# An antibody Fv against an AraC family transcriptional regulator

The target is an AraC family transcriptional regulator from the Terrabacteria group, possibly a single domain of it.

Target sequence: MIVYMNEHFRDPNLTIAKIAESSGYSLSHFSKAFKLYMGHSPISHLNRLRLSEARYLLHTTHLPFKEIALQCGFKNISTFTESFKQSIGILPKDYRKKYQTALVN

The site combines a helical surface, an adjoining loop and the C-terminal tail. The binder is an antibody Fv with a heavy chain (HC) and a light chain (LC), each numbered sequentially.

Starting design: VH: QVQLVQSGAEVKKPGESLKISCKGSGYTFTDYDIGWVRQKPGKGLEWVGIIFSGFGFIRYSPSFQGLVTFSADKSSSTAYLQWSSLQASDTAIYYCARAVKIEEKKGVGVWGQGTTVTVSS VL: QSVLTQPPSASGTPGQRVTISCSGGSSNIVYSGVNWYQQLPATAPKLLIYNDNKRPSGVSDRFSGSKSGTSASLAISGLQSVDEADYFCAAIDARTGTALFGGGTKLTVL

Predicted complex (target, then binder):
């Protein structure tokens, strides 16, 4: 279940229902089992994976924010920006300004 | 002075585990990425991956995914690279390097001195 | 291109200007800062240029970097015998998130 999510989180059409189905579980059973094991909901975990990838791309690339959002599995830049600020506390542009690094020194 | 000091040379046999270290000093460890780079004897540089201990992320090169593990200890400002089962093809020098922030006026490139790992029967 | 291509060797005489190319593609050199590293014999690599054209503290202004389209270039002016080393370019492939090193260029000072 977690391996599948780690491999497919970039698909903007991925739903928790599709993940449960691919694992042979009902949505209800998947969500309950996932939360018991991980300590947070499946959707929260999916968002954590997407935002972790976004931070990596903000650190290491000059990609436009729209492209980062798309590559990370967000449906649009507005959803990405809002989710990023809620999780990190600053906008993607301010994050990039503070943390963008040269590749592998 | 910003420094990365790596653990000493290792001579191992195939199948053994190994954990090597990269200790940072002279800066706020959680503010910078640490990259790992491999260089086999007589060959060029290969990216192993990168770890950021601040907000936390790890990225492995596809060639190393599942073969190595990165970790860090914030309290000791130390990054680690480890293998659960070494192979002879892992024989190389392993460098850690601190990323330079693009907005930093006086960027300083910092590399560890390298850890030589020799894996042979 | 999903790789960074450098000439395997370059040469020059003291005082000359030498350039080393790094050829890539739209998914790496265009959307990534390009770094250059110098590796003297039997030593750790040293950052020479970062983010296409910036020099870190302690690097001579004889070294300069540039980028045009899908190619990057390292220039060394006033060539000196101590410049004899391997030189590597690096960038990230923004599509896959993979860091890439060029194969390296061995510079010989004649």
């Amino acid at each position: 279940m977690i391996v599948y999510m780690n491999e497919h989180f970039r698909d903007p059409n991925l739903t928790i229902a599709k993940i449960a189905e691919s694992s042979g579980y009902s949505l209800s059973h998947f969500s309950k089992a996932f939360k018991l094991y991980m300590g947070h909901s499946p959707i929260s975990h999916l968002n954590r994976l997407r935002l972790s990838e976004a931070r990596y791309l903000l650190h290491t690339t000059h990609l436009p924010f729209k492209e980062i959002a798309l590559q990370c599995g967000f449906k649009n830049i507005s959803t990405f920006t809002e989710s990023f600020k809620q999780s990190i506390g600053i906008l993607p542009k301010d994050y990039r300004k503070k943390y963008q690094t040269a590749l592998v020194n | 002075q910003v420094q990365l000091v790596q653990s000493g040379a290792e001579v191992k046999k195939p199948g053994e585990s190994l954990k090597i270290s990269c200790k940072g000093s002279g800066y706020t460890f959680t503010d910078y990425d640490i990259g790992w780079v491999r260089q086999k004897p007589g060959k060029g540089l290969e990216w192993v991956g990168i770890i950021f201990s601040g907000f936390g992320f790890i990225r492995y090169s596809p060639s190393f995914q599942g073969l190595v593990t990165f970790s860090a200890d914030k309290s000791s400002s130390t990054a680690y690279l480890q293998w659960s089962s070494l192979q002879a093809s892992d024989t190389a020098i392993y460098y850690c390097a601190r990323a330079v922030k693009i907005e930093e006026k006086k960027g300083v490139g910092v590399w560890g001195q390298g850890t030589t790992v020799t894996v042979s029967s | 291109q999903s790789v960074l291509t450098q000439p395997p060797s370059a040469s020059g005489t003291p005082g000359q200007r030498v350039t080393i190319s790094c050829s890539g593609g739209s998914s790496n050199i265009v959307y990534s800062g390009v770094n250059w590293y110098q590796q003297l014999p039997a030593t750790a690599p040293k950052l020479l240029i970062y983010n296409d054209n910036k020099r870190p503290s302690g690097v001579s202004d004889r070294f300069s970097g540039s980028k045009s389209g899908t190619s990057a270039s390292l220039a060394i002016s006033g060539l000196q015998s101590v410049d004899e080393a391997d030189y590597f370019c690096a960038a990230i492939d923004a599509r896959t998130g993979t860091a890439l090193f060029g194969g390296g260029t061995k510079l010989t000072v004649l």

All structures and binding outcomes here come from computation, not measurement. Each trial mutates the working design, the best so far, and is compared with it.

## Trial 1: LC R95K

LC R95, in CDR-L3, only grazes target Q71. With lysine there, the modelled interaction is essentially unchanged, and the mutation is not kept. Lysine grazes the same residue, suggesting that either cation suits this peripheral position.

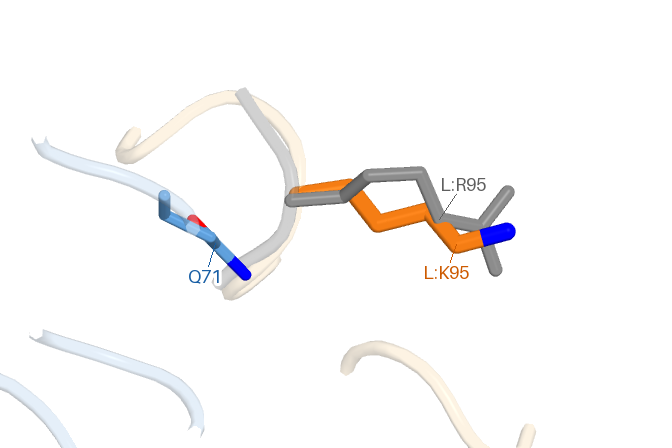
LC R95K beside target Q71, with the old side chain gray, the new one orange and the target blue. Throughout, dashed lines are the polar contacts of just the one model drawn; the text counts only contacts that most of the models share.

## Trial 2: HC F52Y, LC S32R and LC Y50W

HC F52 in CDR-H2 rests against target H59 and Y99, LC S32 in CDR-L1 brushes target T60 and H62, and framework LC Y50 meets target A102. Enlarging all three makes the modelled interaction much weaker, so none is kept. The variant cannot be placed reliably; crowding is plausible, but no single mutation can be blamed.

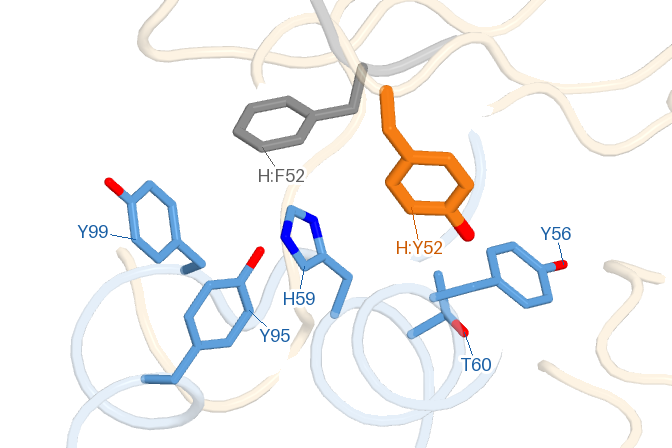
HC F52Y, overlaid on the earlier pose, with target Y56, H59, T60, Y95 and Y99.

## Trial 3: LC A94L

LC A94, in CDR-L3, lies against T61 and L63 of the target loop. Leucine weakens the modelled interaction, and alanine stays. The new pose is uncertain, though there may be too little room for a larger side chain.

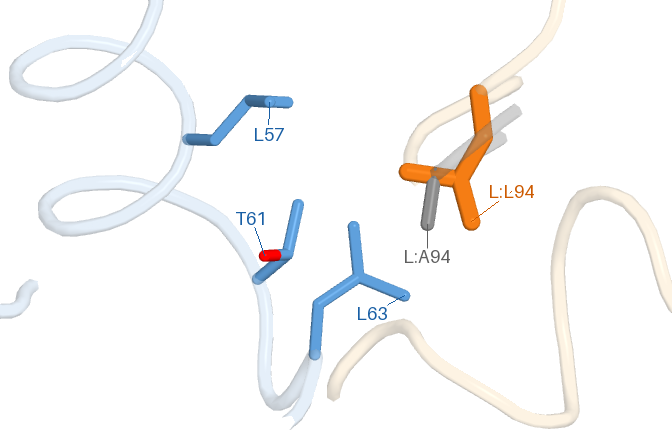
LC A94L with target L57, T61 and L63.

## Trial 4: HC D33Y

HC D33, in CDR-H1, hydrogen-bonds to target H59 and T101. With tyrosine, the modelled interaction gets much stronger, and the mutation enters the working design.

Tyrosine retains a hydrogen bond to target H59 while packing against target Y56, H59 and L103. This partly nonpolar patch probably suits a neutral ring better than a carboxylate, which is costly to strip of water. CDR-H2 contacts also shift: HC F55 trades target I88 and Y95 for S52 and H59, HC F57 gains target S52, and HC F52 loses target Y99.

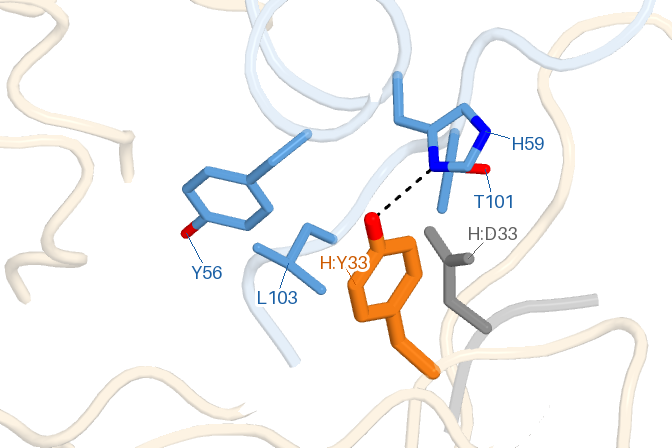
HC D33Y with target Y56, H59, T101 and L103.

## Trial 5: HC F57L

HC F57, in CDR-H2, now spans target S52 and Y56, a helical turn apart. Leucine gives a much weaker modelled interaction and is discarded. It keeps only the target Y56 contact, and HC F52 loses its packing with target H59. The broad ring seems necessary to cover this stretch of helix.

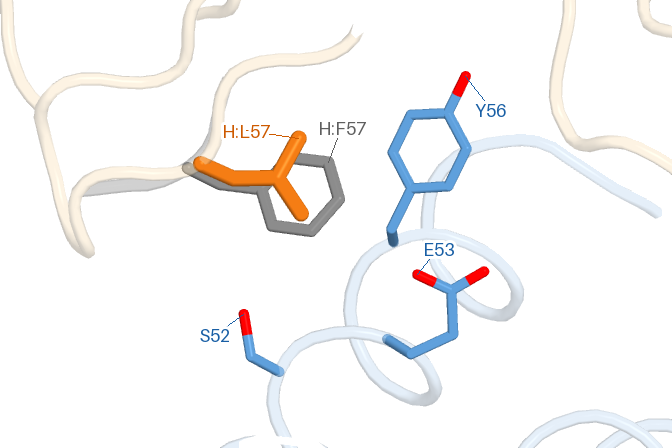
HC F57L with target S52, E53 and Y56.

## Trial 6: HC F52G

HC F52 leans on target H59. When glycine replaces it, the modelled interaction gets weaker, so phenylalanine remains. Glycine makes no lasting contact, while HC F55 gains a backbone hydrogen bond to target R55 but loses target S52. Lost packing and a more flexible loop are likely causes.

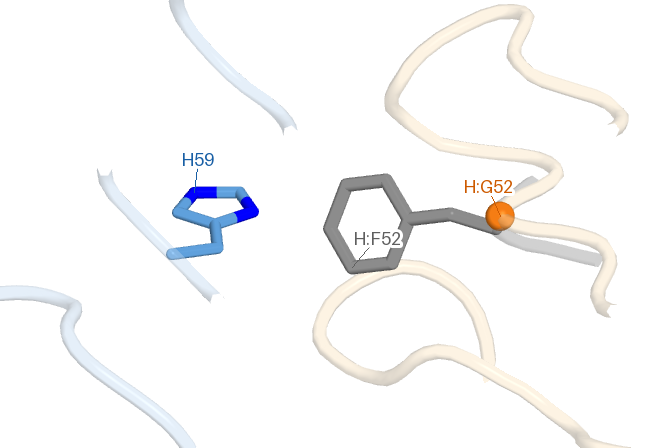
HC F52G beside target H59.

## Trial 7: HC F57V, HC A97L and LC A91S

HC F57 covers target S52 and Y56, HC A97 in CDR-H3 touches target N105, and LC A91 in CDR-L3 has no persistent target contact. Together, the mutations greatly weaken the modelled interaction and are dropped. No dependable pose emerges. Losing the ring or crowding the tail could contribute, but the effects cannot be separated.

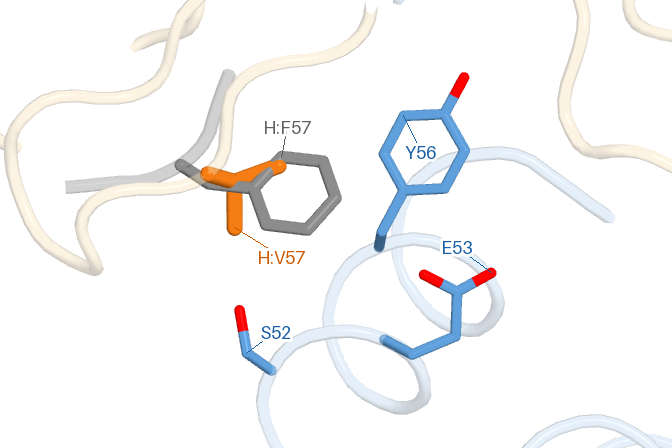
HC F57V with target S52, E53 and Y56.

## Trial 8: HC V100I, HC E103R and LC R95K

In CDR-H3, HC V100 shares a backbone hydrogen bond with target A102, and HC E103 brushes target K97 and Q100. LC R95 grazes target Q71. The modelled interaction gets stronger, and all three mutations join the working design.

HC I100 keeps the backbone bond and adds packing against target A102. HC R103 only skims target K97, K98 and Q100, and LC K95 still grazes target Q71. Isoleucine's extra carbon is a plausible contributor, since LC R95K alone made little difference and arginine near lysines offers no obvious advantage. Neither HC mutation is tested alone, however.

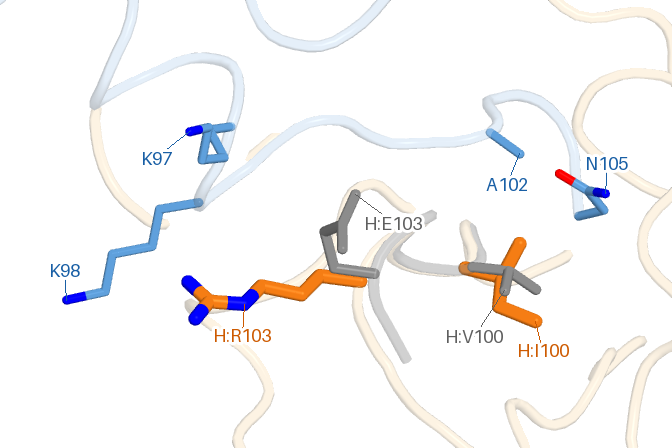
HC V100I and HC E103R with target K97, K98, A102 and N105.

## Trial 9: HC F57L

In the updated working design, HC F57 still contacts target S52 and Y56. Leucine again makes the modelled interaction much weaker and is set aside. It reaches only target Y56, and a new hydrogen bond from LC N51 to target H62 apparently cannot make up for the ring.

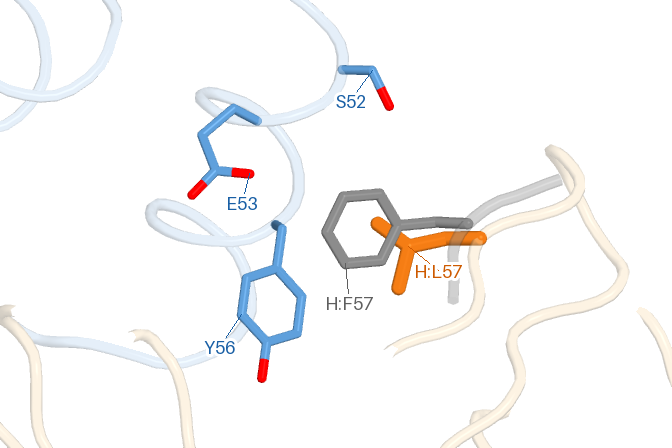
HC F57L near target S52, E53 and Y56.

## Trial 10: LC Y50F

Framework LC Y50 sits against target A102. Removing its hydroxyl leaves the modelled interaction about the same, and tyrosine is retained. Phenylalanine preserves the contact, so the ring appears sufficient. New contacts from LC A90 and LC A99 to target V104 bring no evident benefit.

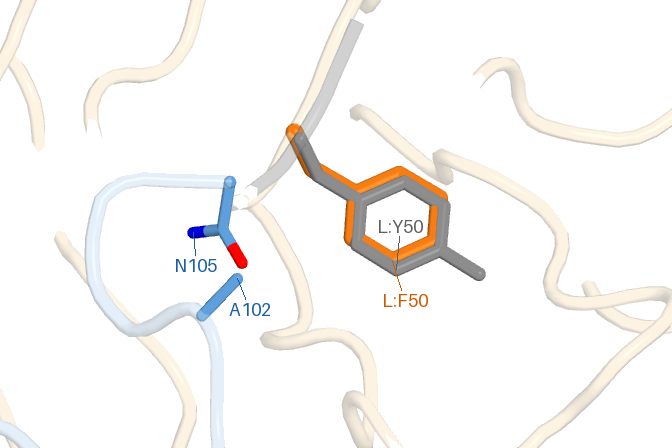
LC Y50F with target A102 and N105.

## Trial 11: HC F57I

Isoleucine replaces the HC F57 ring that bridges target S52 and Y56. The modelled interaction weakens sharply, and the working design stands. Of those two contacts only Y56 survives, and framework HC W47 loses target V104. Hydrophobicity without the ring's flat shape and reach seems inadequate.

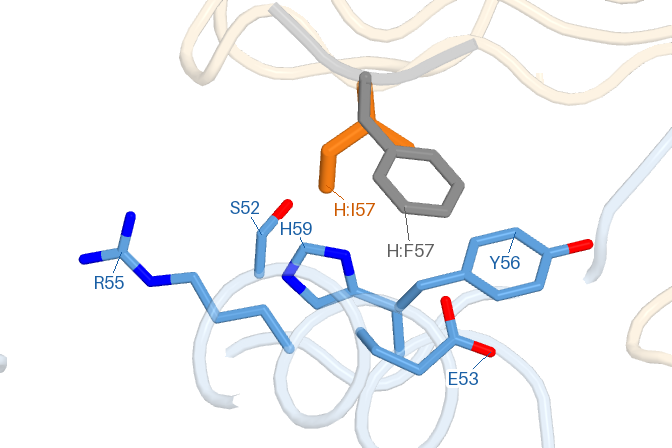
HC F57I with target S52, E53, R55, Y56 and H59.

## Trial 12: HC R59E

HC R59, in CDR-H2, forms a salt bridge with target E53 and lies against target Y56, though near the like-charged target R10. Reversing its charge makes the modelled interaction much weaker, so arginine stays. Glutamate loses the bridge and the packing and probably repels target E53, outweighing any relief near target R10.

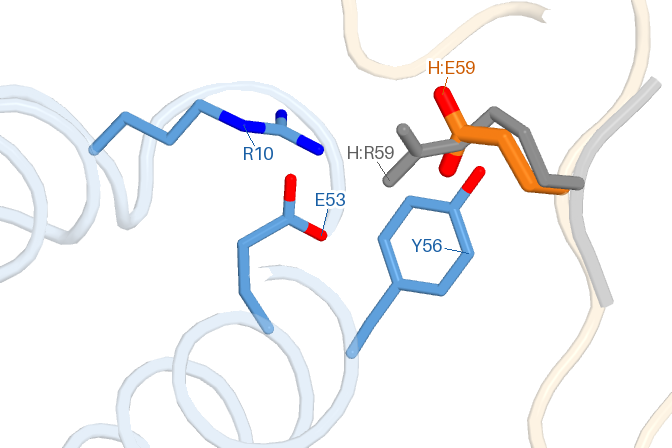
HC R59E with target R10, E53 and Y56.

## Trial 13: HC A99M

HC A99, in CDR-H3, lightly touches target T101, A102, L103 and N105. A much weaker modelled interaction follows with methionine, which is rejected. It packs against target T101, L103, V104 and N105, while LC L47 loses target N105. Despite the added contacts, its bulk may unseat the tail from between the chains.

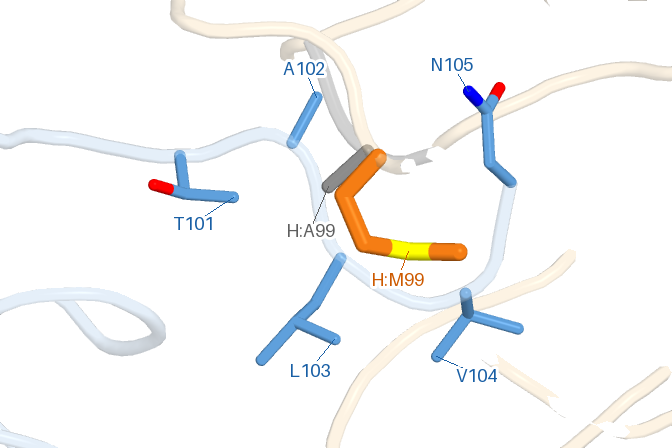
HC A99M with target residues T101 through N105.

## Trial 14: HC F57R

Arginine takes the place of HC F57 over target S52 and Y56. The modelled interaction gets much weaker, and phenylalanine is kept. Arginine hydrogen-bonds to target S52 but sits near the positive target R55, which HC F55 no longer packs against. Repulsion and lost aromatic packing probably outweigh the new bond.

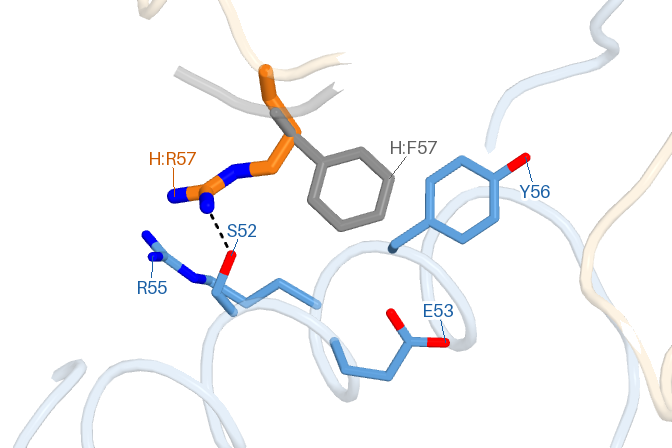
HC F57R with target S52, E53, R55 and Y56.

## Trial 15: LC Y31F, LC S32N and LC N35T

In CDR-L1, LC Y31 shares a backbone hydrogen bond with target H62 and rests on target L63 and P64. LC S32 brushes target H62, and LC N35 hydrogen-bonds to target N105 and the target L103 backbone. The combination weakens the modelled interaction greatly and is not adopted.

LC F31 preserves the tyrosine's contacts and LC N32 merely skims the target loop, but LC T35 loses both hydrogen bonds. That loss is the likeliest cause, although no variant isolates it.

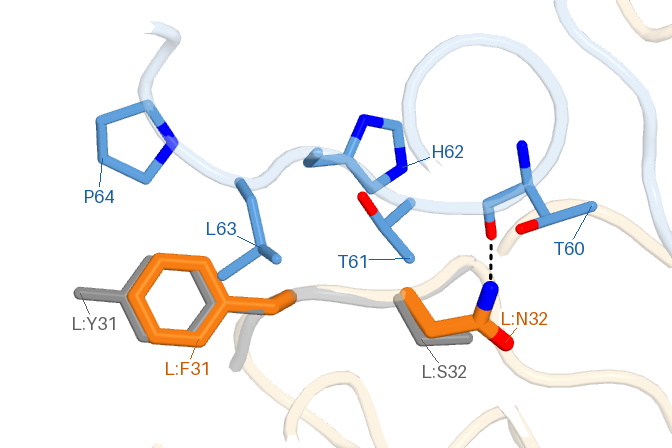
LC Y31F and LC S32N with target residues T60 through P64.

## Trial 16: HC A99Q

Glutamine replaces HC A99, which lightly touches the target's tail. The modelled interaction is weaker, and alanine remains. Glutamine packs against target T101, and HC I100 and HC R103 gain hydrogen bonds to target T101 and the target K97 backbone, respectively. However, LC N35 loses its bond to target L103. As with methionine, extra bulk seems to disturb the tail's contacts with LC.

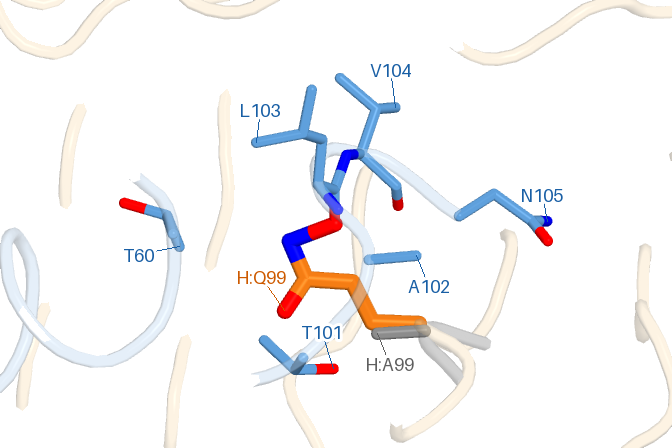
HC A99Q with target T60 and T101 through N105.

## The resulting design

The best design comes from trial 8 and carries HC D33Y, HC V100I, HC E103R and LC R95K. Its modelled interaction is much stronger than the starting design's, and its interface is predicted with confidence.

Final design: VH: QVQLVQSGAEVKKPGESLKISCKGSGYTFTDYYIGWVRQKPGKGLEWVGIIFSGFGFIRYSPSFQGLVTFSADKSSSTAYLQWSSLQASDTAIYYCARAIKIREKKGVGVWGQGTTVTVSS VL: QSVLTQPPSASGTPGQRVTISCSGGSSNIVYSGVNWYQQLPATAPKLLIYNDNKRPSGVSDRFSGSKSGTSASLAISGLQSVDEADYFCAAIDAKTGTALFGGGTKLTVL

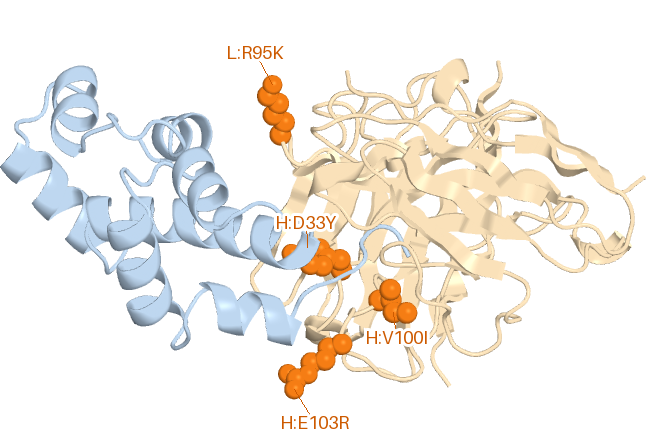
The final complex, with the target pale blue, the binder pale orange and the mutated side chains as orange spheres.

## What this target wants from a binder

Against the target helix, the predictions favor aromatic side chains: tyrosine at HC 33, which both packs and hydrogen-bonds, and phenylalanine at HC 52 and HC 57. They also favor arginine at HC 59, opposite target E53.

Along the tail, they favor a close fit between the chains. The best design has backbone hydrogen bonds and packing from HC I100 and HC I102, a small alanine at HC 99, and the amide of LC N35. At the target loop it uses the ring of LC Y31 and the compact LC A94. LC 50 accepts tyrosine or phenylalanine, and LC 95 arginine or lysine.

The predictions disfavor aliphatic or positive replacements at HC 57, glycine at HC 52, negative charge at HC 59, and added bulk at LC 94 or HC 99, even where that bulk creates new contacts.